# Nanobody mutations against a 6-phosphogluconolactonase

The target is a Bacteroidaceae 6-phosphogluconolactonase, an enzyme of the pentose phosphate pathway. The site is a mostly helical surface that mixes hydrophobic, polar and charged side chains.

Target sequence: MRLEVFPSSIEASRELILRLVEIIKEEPGKVFNIAVSGGNTPALMFDLWANEYMDITPWNRMHIYWVDERCVPPADSDSNYGMMRNLLLGLAPIPYENVFRIRGEAKPLKEAVRYSELVKKQVPFKQGWPEFDIILLGAGDDGHTSSIFPGQEDLLTSNDIYVLSTHPRNGQKRIAMTGYPILNARHVIFLITGKSKADVVEEICNSGDTGPAAYIAHHAQNVELFMDKGAALYIDDLNKKDLN

Starting nanobody: QVQLVESGGGLVQAGGSLRLSCAASGFTVSNREMAWFRRAPGKEREFVAAISKGDGTTYYADSVKGRFTISRDHAKNTVSLQMNSLRPEDTAVYYCAAVGFNPDEPDDEDMYPYWGQGTRVTVSA

The predicted pose of the binder on its target:
């Protein structure tokens, strides 16, 4: 697990964009299957991407999927797809046929099945599971990732690629990628910013599997954490160990 | 290229008024959350006011509520800060900032990637 700590969420986001572009460019001609997350932290990254990195990004080689989606229409302020479309994908020269949204407006259980079948058809398999090239994750202050919440750890070992999950505090339905596809990805990259994340970052950096984000970070093959100083507040000794 | 240029700073007596303006280029101000921050000599930068993307919901620091008004002008592509009943403690460099979405915490400067160079306001006793 590789740690990158930056002075601000803005710098962490910029460096993550540059890291993604670097990964894609290291394999010329390859189409990358990329699954992304939503929320306030990726929103900042998408805004920066659109304003500063549009021209260096190999858009035609990027196939975009989602790690999770709220079961709301794309125009809803809670839609992960809607947010990324408005901030980045609607402005980028990415072919619309390369963007594979989860249909938040559809019936949740049927959509989880449909999206699982779409991924099975389009994403190459390794050892019985789809192998995404890049999965971008956040972490909740409660330790959740991919809308897999504490108390729902059985979803980490589900035999389905996507499942229905329920937000434990507000009851919102979500469609979420399960554990095994995430563990099978070539690159698993977390973007975690803000002081409210300091506890979950400490969990992720400890050896115990105390929540879904910590479990993924400990068991995925190639994990990178992009953080600001607020999120890294309780891991100062690790911050003194430069990652290169 | 996103650029923000503040203007309208200057010297004013306590109790007076001043209007700051922030001219934007490279984007439309109604498509951004726009904010004002300030830095007093020897202090950290602090939030003053914000106006949300779209519906124009406004936010103010407690220290300026009722005295300052943030607004935007779509025709001129500017955001303004009307400052009334000025006090010596309002002396600062005032910065305009922008981001492409409405952050959960409009007063968090780390959510704003784009900043102007600042305009200086001095309030004399």
């Amino acid at each position: 697990m590789r740690l990158e700590v930056f002075p601000s969420s803005i710098e962490a986001s910029r460096e993550l964009i540059l890291r993604l572009v670097e990964i894609i460019k290291e394999e010329p001609g390859k189409v990358f299957n990329i699954a992304v997350s939503g929320g306030n932290t990726p929103a900042l990254m998408f805004d920066l991407w659109a304003n500063e990195y549009m021209d260096i990004t190999p858009w035609n080689r990027m196939h975009i999927y989602w790690v999770d989606e709220r079961c709301v229409p794309p125009a809803d302020s809670d839609s992960n797809y809607g947010m990324m479309r408005n901030l980045l994908l609607g402005l980028a020269p990415i072919p619309y046929e390369n963007v594979f949204r989860i249909r938040g407006e559809a019936k949740p259980l049927k959509e989880a099945v449909r999206y699982s079948e779409l991924v099975k058809k389009q994403v190459p398999f390794k050892q019985g599971w789809p192998e995404f090239d890049i999965i971008l994750l956040g972490a909740g202050d409660d330790g959740h990732t991919s809308s897999i919440f504490p108390g729902q750890e059985d979803l980490l070992t589900s035999n389905d690629i996507y499942v229905l999950s329920t937000h434990p505090r507000n009851g919102q339905k979500r469609i979420a990628m399960t554990g095994y596809p995430i563990l099978n990805a070539r690159h698993v990259i977390f973007l975690i910013t803000g002081k409210s994340k300091a506890d979950v970052v400490e969990e992720i950096c400890n050896s115990g599997d105390t929540g879904p984000a910590a479990y993924i970070a400990h068991h995925a093959q190639n994990v990178e954490l992009f953080m600001d100083k607020g999120a890294a507040l309780y891991i100062d000794d690790l911050n003194k160990k430069d990652l290169n | 290229q996103v650029q923000l240029v503040e203007s309208g700073g200057g010297l004013v007596q306590a109790g007076g008024s001043l209007r700051l303006s922030c001219a934007a280029s490279g984007f439309t101000v109604s498509n951004r959350e726009m904010a004002w921050f300030r830095r007093a000599p020897g202090k950290e930068r602090e939030f003053v006011a914000a106006i949300s993307k779209g519906d124009g919901t406004t936010y103010y620091a407690d220290s300026v509520k009722g005295r300052f008004t943030i607004s935007r002008d779509h025709a001129k592509n500017t955001v303004s800060l009307q400052m009334n009943s000025l006090r010596p403690e309002d002396t600062a460099v005032y910065y305009c900032a922008a981001v492409g979405f409405n952050p959960d915490e409009p007063d968090d400067e780390d959510m704003y990637p784009y900043w102007g160079q600042g305009t200086r306001v001095t309030v004399s006793a």

All structures, and every gain, loss or tie described here, are computed rather than measured. Each variant is compared with the parent sequence, meaning the best design so far. Mutations are always in the binder, and numbering is sequential along each chain, not by an antibody scheme.

## 1. Asp110→Glu/Met111→Gly

In the binder's CDR3 loop, the Asp110 backbone hydrogen-bonds to target Ser9, while Met111 grazes target Asn40 and Leu44. Does this pair of mutations favour binding or disfavour it?

Result: It strongly disfavours predicted binding. No reliable complex emerges, and either mutation could be responsible.

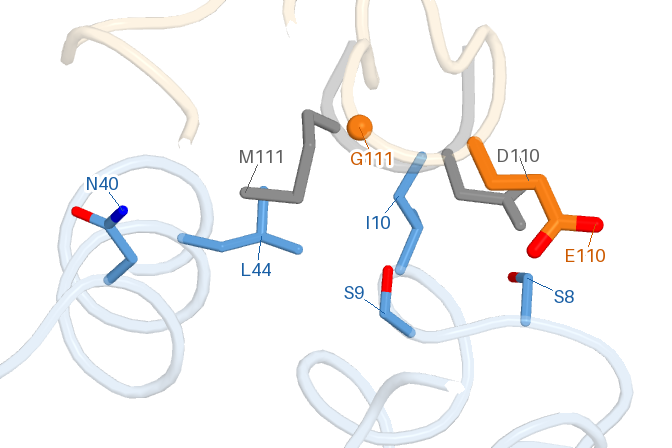
Asp110→Glu/Met111→Gly, with old side chains in gray, new ones in orange, and target residues including Ser9, Asn40 and Leu44 in blue. In every panel, a dashed line is a polar contact in that particular model; the text follows the consensus of the predictions, so the two can differ.

## 2. Val99→Gln

Val99, in CDR3, lightly contacts target Leu44 and Asp47. Does glutamine here compromise recognition of the target?

Result: Yes, modelled recognition is severely compromised. The binder's placement becomes uncertain, perhaps because this position needs valine's compact, branched shape.

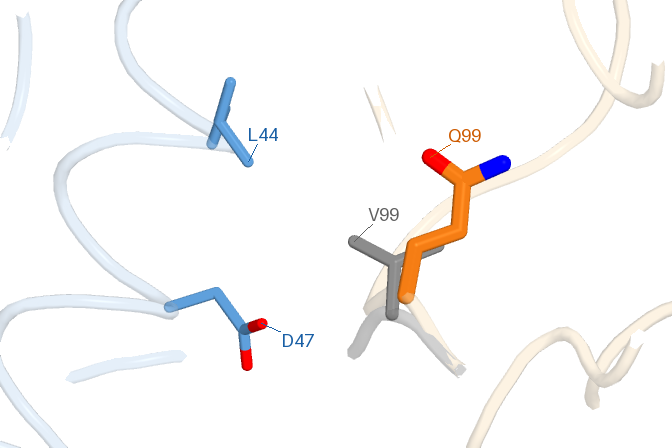
Val99→Gln, overlaid on the parent's pose beside target Leu44 and Asp47.

## 3. Phe101→Tyr/Asp110→Glu

In CDR3, Phe101 rests against target Ala43, Leu44 and Leu87, and the Asp110 backbone bonds to target Ser9. If we introduced both mutations, should we expect the binder to improve?

Result: No, expect a steep decline, with no dependable binding geometry. Tyrosine's hydroxyl may suit the hydrophobic patch poorly, but Glu110 could also be at fault.

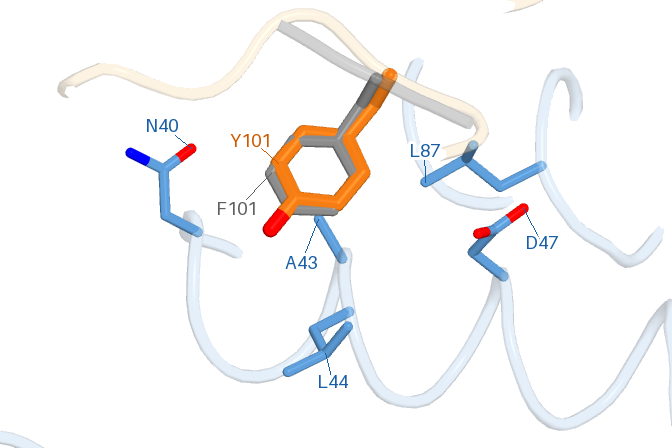
Phe101→Tyr near target Ala43, Leu44 and Leu87.

## 4. Asp104→Asn/Asp110→Tyr

Asp104, also in CDR3, brushes target Asn40, while Asp110 meets target Ser9. Assuming this variant were built, would it beat the parent sequence at binding?

Result: Probably not; it is predicted to fall far short. Its contacts cannot be assigned. Both mutations remove a negative charge, and their effects are not separated.

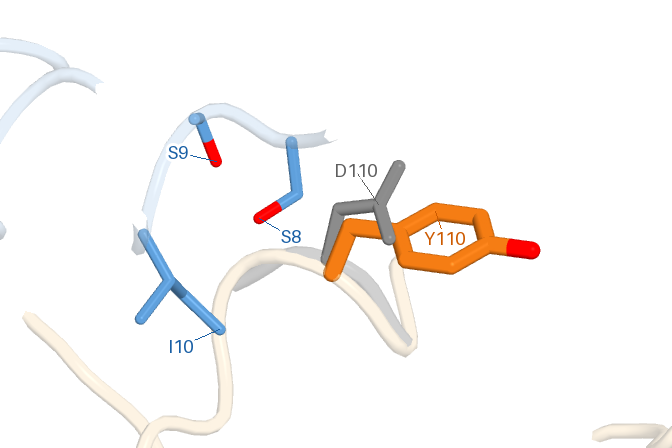
Asp110→Tyr, overlaid on the parent's pose near target Ser8, Ser9 and Ile10.

## 5. Val99→Glu

Binder Val99 lies just within reach of target Leu44 and Asp47. Does glutamate compromise binding?

Result: Yes, computed binding suffers greatly, and the docking is unresolved. Repulsion from target Asp47 may contribute, but neutral glutamine also fares badly, which suggests a problem of shape.

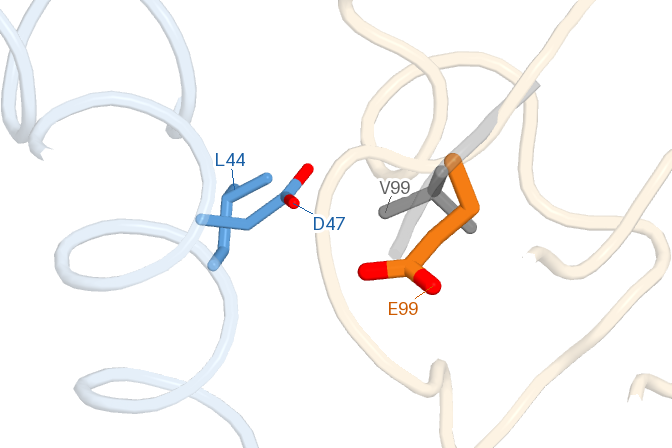
Val99→Glu, overlaid on the parent's pose beside target Leu44 and Asp47.

## 6. Val99→Met

Methionine offers a longer nonpolar side chain where binder Val99 skims target Leu44 and Asp47. Should this variant be considered a downgrade from the parent sequence?

Result: Yes, a large predicted downgrade, without a trustworthy model of the complex. Hydrophobicity alone apparently cannot replace valine's fit.

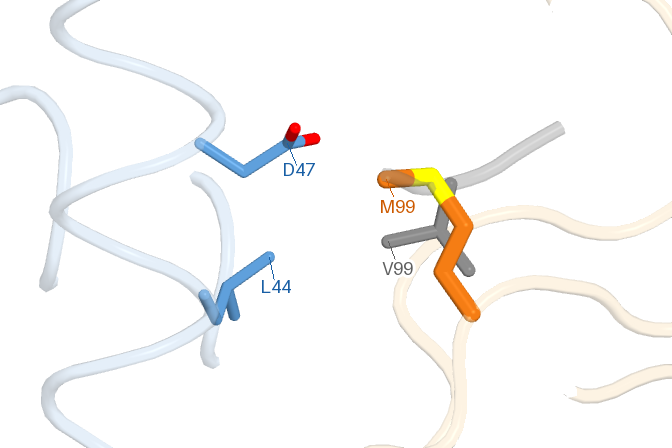
Val99→Met beside target Leu44 and Asp47.

## 7. Val29→His

Val29, in CDR1, has no consistent contact with the target. Does histidine favour binding or disfavour it?

Result: It favours predicted binding, and this variant becomes the parent sequence. His29 leans against target Leu91. Nearby, binder Thr28 gains hydrogen bonds to target Asn51, and binder Arg32 forms a salt bridge with target Asp47. Engaging CDR1 probably outweighs the loss of the hydrogen bond from binder Tyr114 to target Asn51.

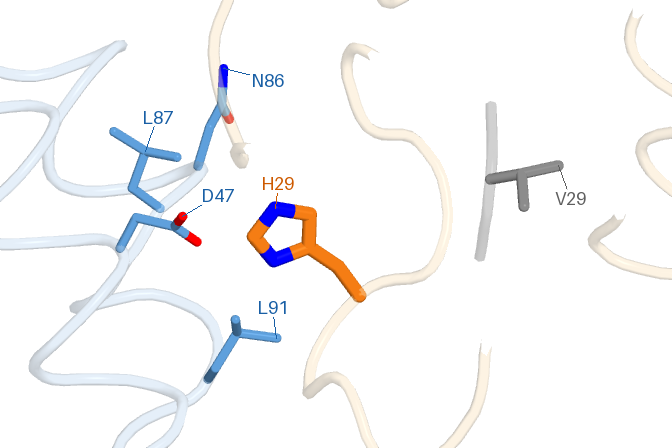
Val29→His near target Asp47, Leu87 and Leu91, with the old binder overlaid on the new pose.

## 8. Arg32→Asn/Phe101→Trp

Binder Arg32 pairs with target Asp47, and binder Phe101 now sits against target Asn40, Ala43 and Leu44. Do these mutations compromise recognition?

Result: Yes, predicted recognition is badly compromised. Asn32 has no lasting contact, while Trp101 hydrogen-bonds to target Asn40 and touches target Ala43, Met83 and Leu87. Neither it nor binder Pro113 retains packing with target Leu44. The bulky indole may distort the fit, though this variant alone cannot exclude the lost salt bridge as the cause.

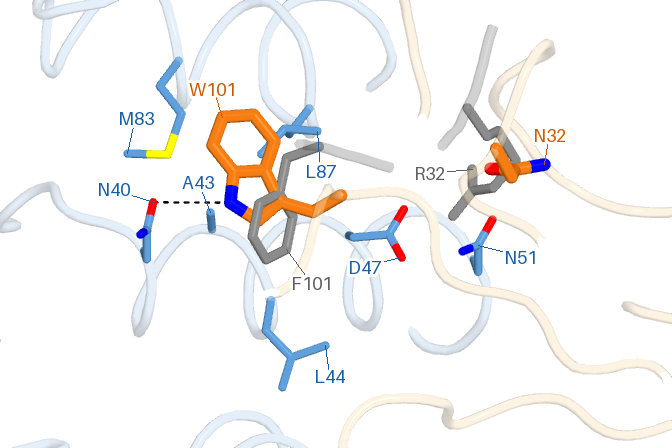
Arg32→Asn/Phe101→Trp near target Asn40, Ala43, Asp47, Met83 and Leu87.

## 9. Gly100→Glu

Gly100, in CDR3, hydrogen-bonds through its backbone to target Asp47. If we introduced glutamate, should we expect improvement?

Result: No, expect a sharp decline. The binder cannot be placed reliably, plausibly because the new side chain crowds target Asp47 and repels its charge.

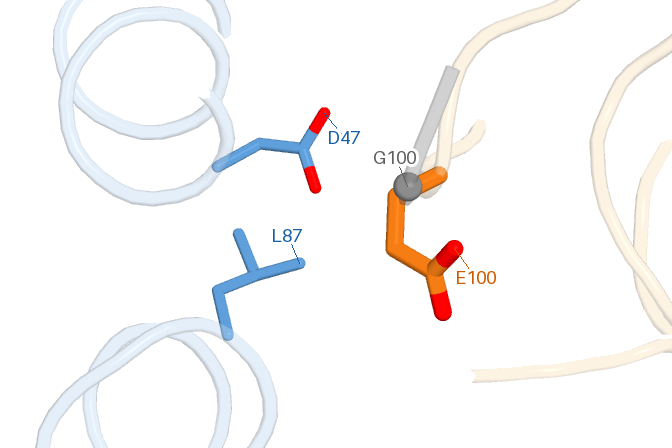
Gly100→Glu beside target Asp47 and Leu87.

## 10. Arg32→Phe/Tyr114→Phe

Binder Arg32 bridges to target Asp47. Tyr114, in CDR3, lies against target Leu48, Asn51 and Glu52, hydrogen-bonding to the last. If built, would this variant beat the parent sequence?

Result: Probably not; modelled binding falls far short, and the interface is undefined. Both mutations remove polar groups that contact acidic target residues, so either could matter.

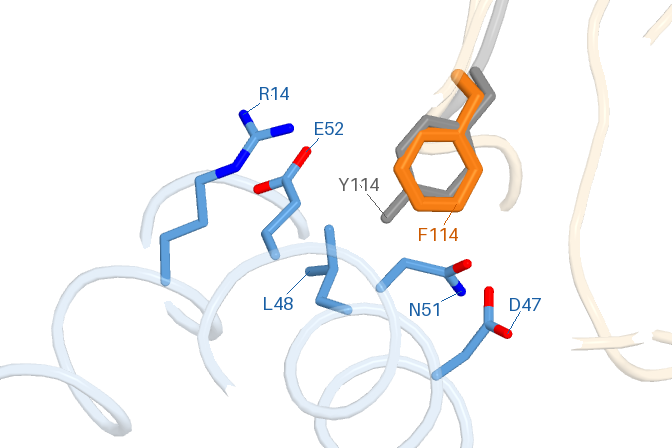
Tyr114→Phe near target Leu48, Asn51 and Glu52.

## 11. Arg32→Asn

Here binder Arg32, the salt-bridge partner of target Asp47, changes alone. Does that compromise binding?

Result: No, predicted binding is about the same, and the parent sequence is retained. Asn32 disengages, but binder His29 hydrogen-bonds to target Asp47, while binder Thr28 bonds to the target's Ala50 backbone and touches its Leu91. These contacts may compensate. The tie points to Trp101 as the likely problem in variant 8.

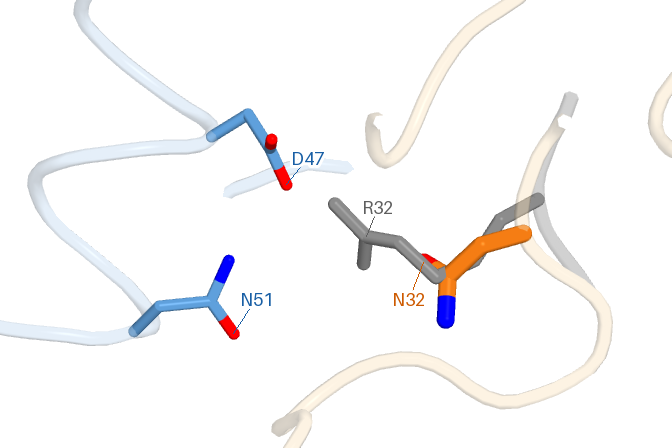
Arg32→Asn near target Asp47 and Asn51.

## 12. Val99→Asn/Phe101→Tyr

Binder Val99 grazes target Leu44 and Asp47, and binder Phe101 covers target Asn40, Ala43 and Leu44. Should this variant count as a downgrade?

Result: Yes, a major computed downgrade, with no credible bound arrangement. Both mutations add polarity near target Leu44, and losing valine's shape may also hurt.

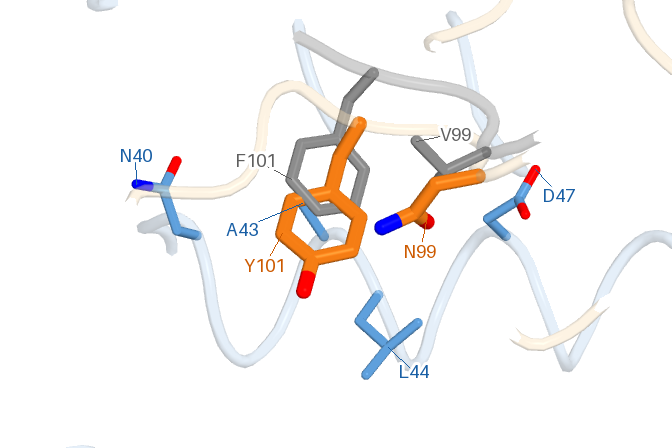
Val99→Asn/Phe101→Tyr near target Asn40, Ala43, Leu44 and Asp47.

## 13. Arg32→Leu/Phe101→Ile

Aliphatic residues replace binder Arg32, paired with target Asp47, and binder Phe101, seated on target Asn40, Ala43 and Leu44. Does this favour binding or disfavour it?

Result: It favours modelled binding, and both mutations are carried forward. Ile101 nestles against target Ala43, Leu44 and Leu87. Leu32 makes no persistent contact, and binder Pro113 loses its packing with target Leu44. Binder Thr28 and His29 gain the same contacts as in variant 11. Since that variant only ties, isoleucine's fit is a plausible explanation, but neither mutation is tested alone.

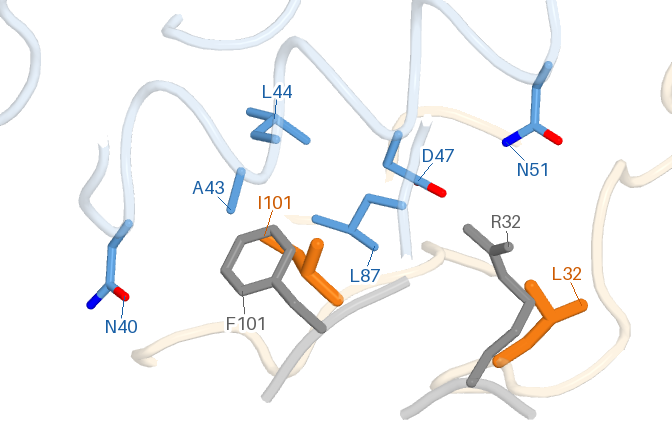
Arg32→Leu/Phe101→Ile near target Ala43, Leu44, Asp47 and Leu87.

## 14. Ile101→Asp/Tyr114→Phe

Binder Ile101 contacts target Ala43, Leu44 and Leu87. Binder Tyr114 rests on target Asn51 and Glu52, hydrogen-bonding to the latter. Do these mutations compromise recognition?

Result: Yes, computed recognition deteriorates greatly, leaving the contacts uncertain. A charge on the hydrophobic patch is probably costly, and the missing hydroxyl may contribute.

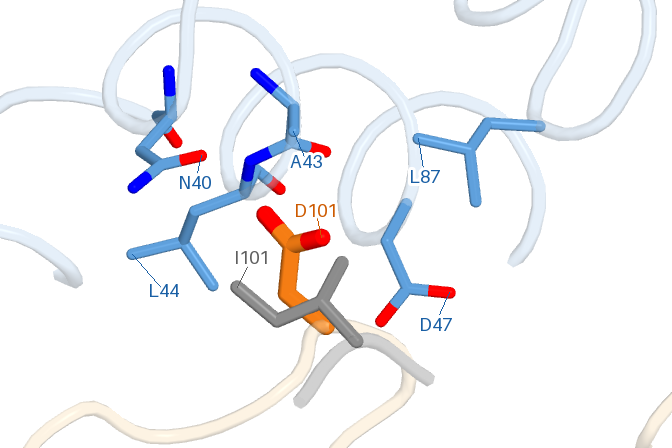
Ile101→Asp, overlaid on the parent's pose near target Ala43, Leu44 and Leu87.

## 15. Pro113→Asn

Pro113, in CDR3, tucks against target Ile10 and Leu48. If we introduced asparagine, should we expect improvement?

Result: No, expect a large decline, with no well-defined complex. Asparagine likely sacrifices both nonpolar packing and proline's constraint on the loop.

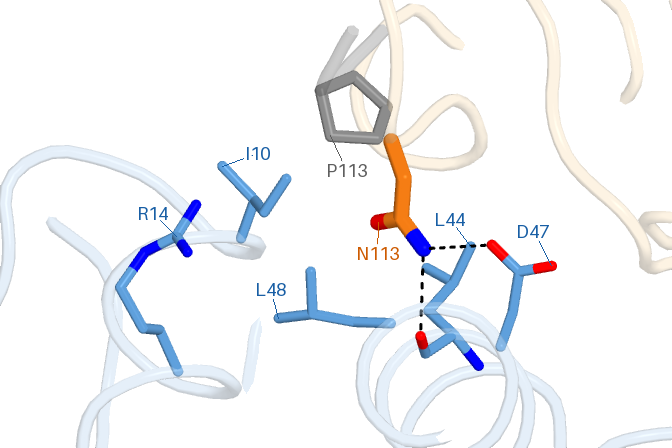
Pro113→Asn near target Ile10, Leu44 and Leu48.

## 16. Glu33→Gln/Pro103→Leu

Neither Glu33 in CDR1 nor Pro103 in CDR3 consistently touches the target. Assuming this variant were built, would it beat the parent sequence?

Result: Most likely, yes; predicted binding improves, and both mutations are kept. Neither new residue holds a contact with the target, so direct interactions do not explain the gain.

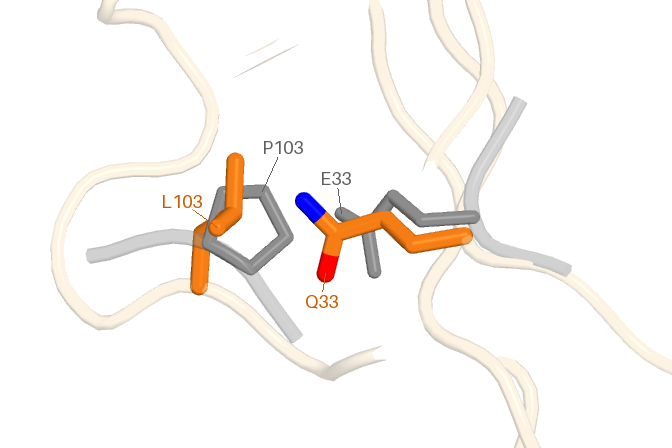
Glu33→Gln/Pro103→Leu, with no target residue close enough to draw.

## What this target wants from a binder

The best design carries Val29→His/Arg32→Leu/Glu33→Gln/Phe101→Ile/Pro103→Leu and is predicted to bind far better than the start.

Final sequence: QVQLVESGGGLVQAGGSLRLSCAASGFTHSNLQMAWFRRAPGKEREFVAAISKGDGTTYYADSVKGRFTISRDHAKNTVSLQMNSLRPEDTAVYYCAAVGINLDEPDDEDMYPYWGQGTRVTVSA

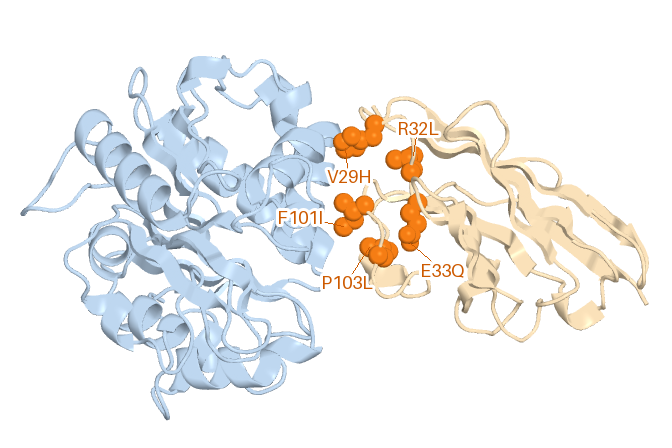
The final complex, with the target pale blue, the binder pale orange and the mutated side chains as orange spheres.

In CDR3, the predictions favour a moderately sized hydrophobic residue such as Ile101 against target Ala43, Leu44 and Leu87. Beside it, they favour compact Val99 and Gly100, whose backbone bonds to target Asp47. Binder Pro113 supplies nonpolar packing against target Ile10 and Leu48, while binder Tyr114 offers a ring and hydrogen bonds to target Asn51 and Glu52. Binder Asp104 hydrogen-bonds to target Asn40.

In CDR1, they favour side chains that both pack and hydrogen-bond. His29 engages target Asp47 and Leu87, and Thr28 engages target Ala50, Asn51 and Leu91. Framework Val2 also touches target Asn51. The salt bridge from binder position 32 appears dispensable.

The predictions argue against longer or polar residues at binder position 99, glutamate at 100, asparagine at 113 and probably tryptophan at 101. Tyrosine or aspartate at 101, phenylalanine at 114 and replacements for Asp110 also warrant caution, although they are tested only alongside other mutations.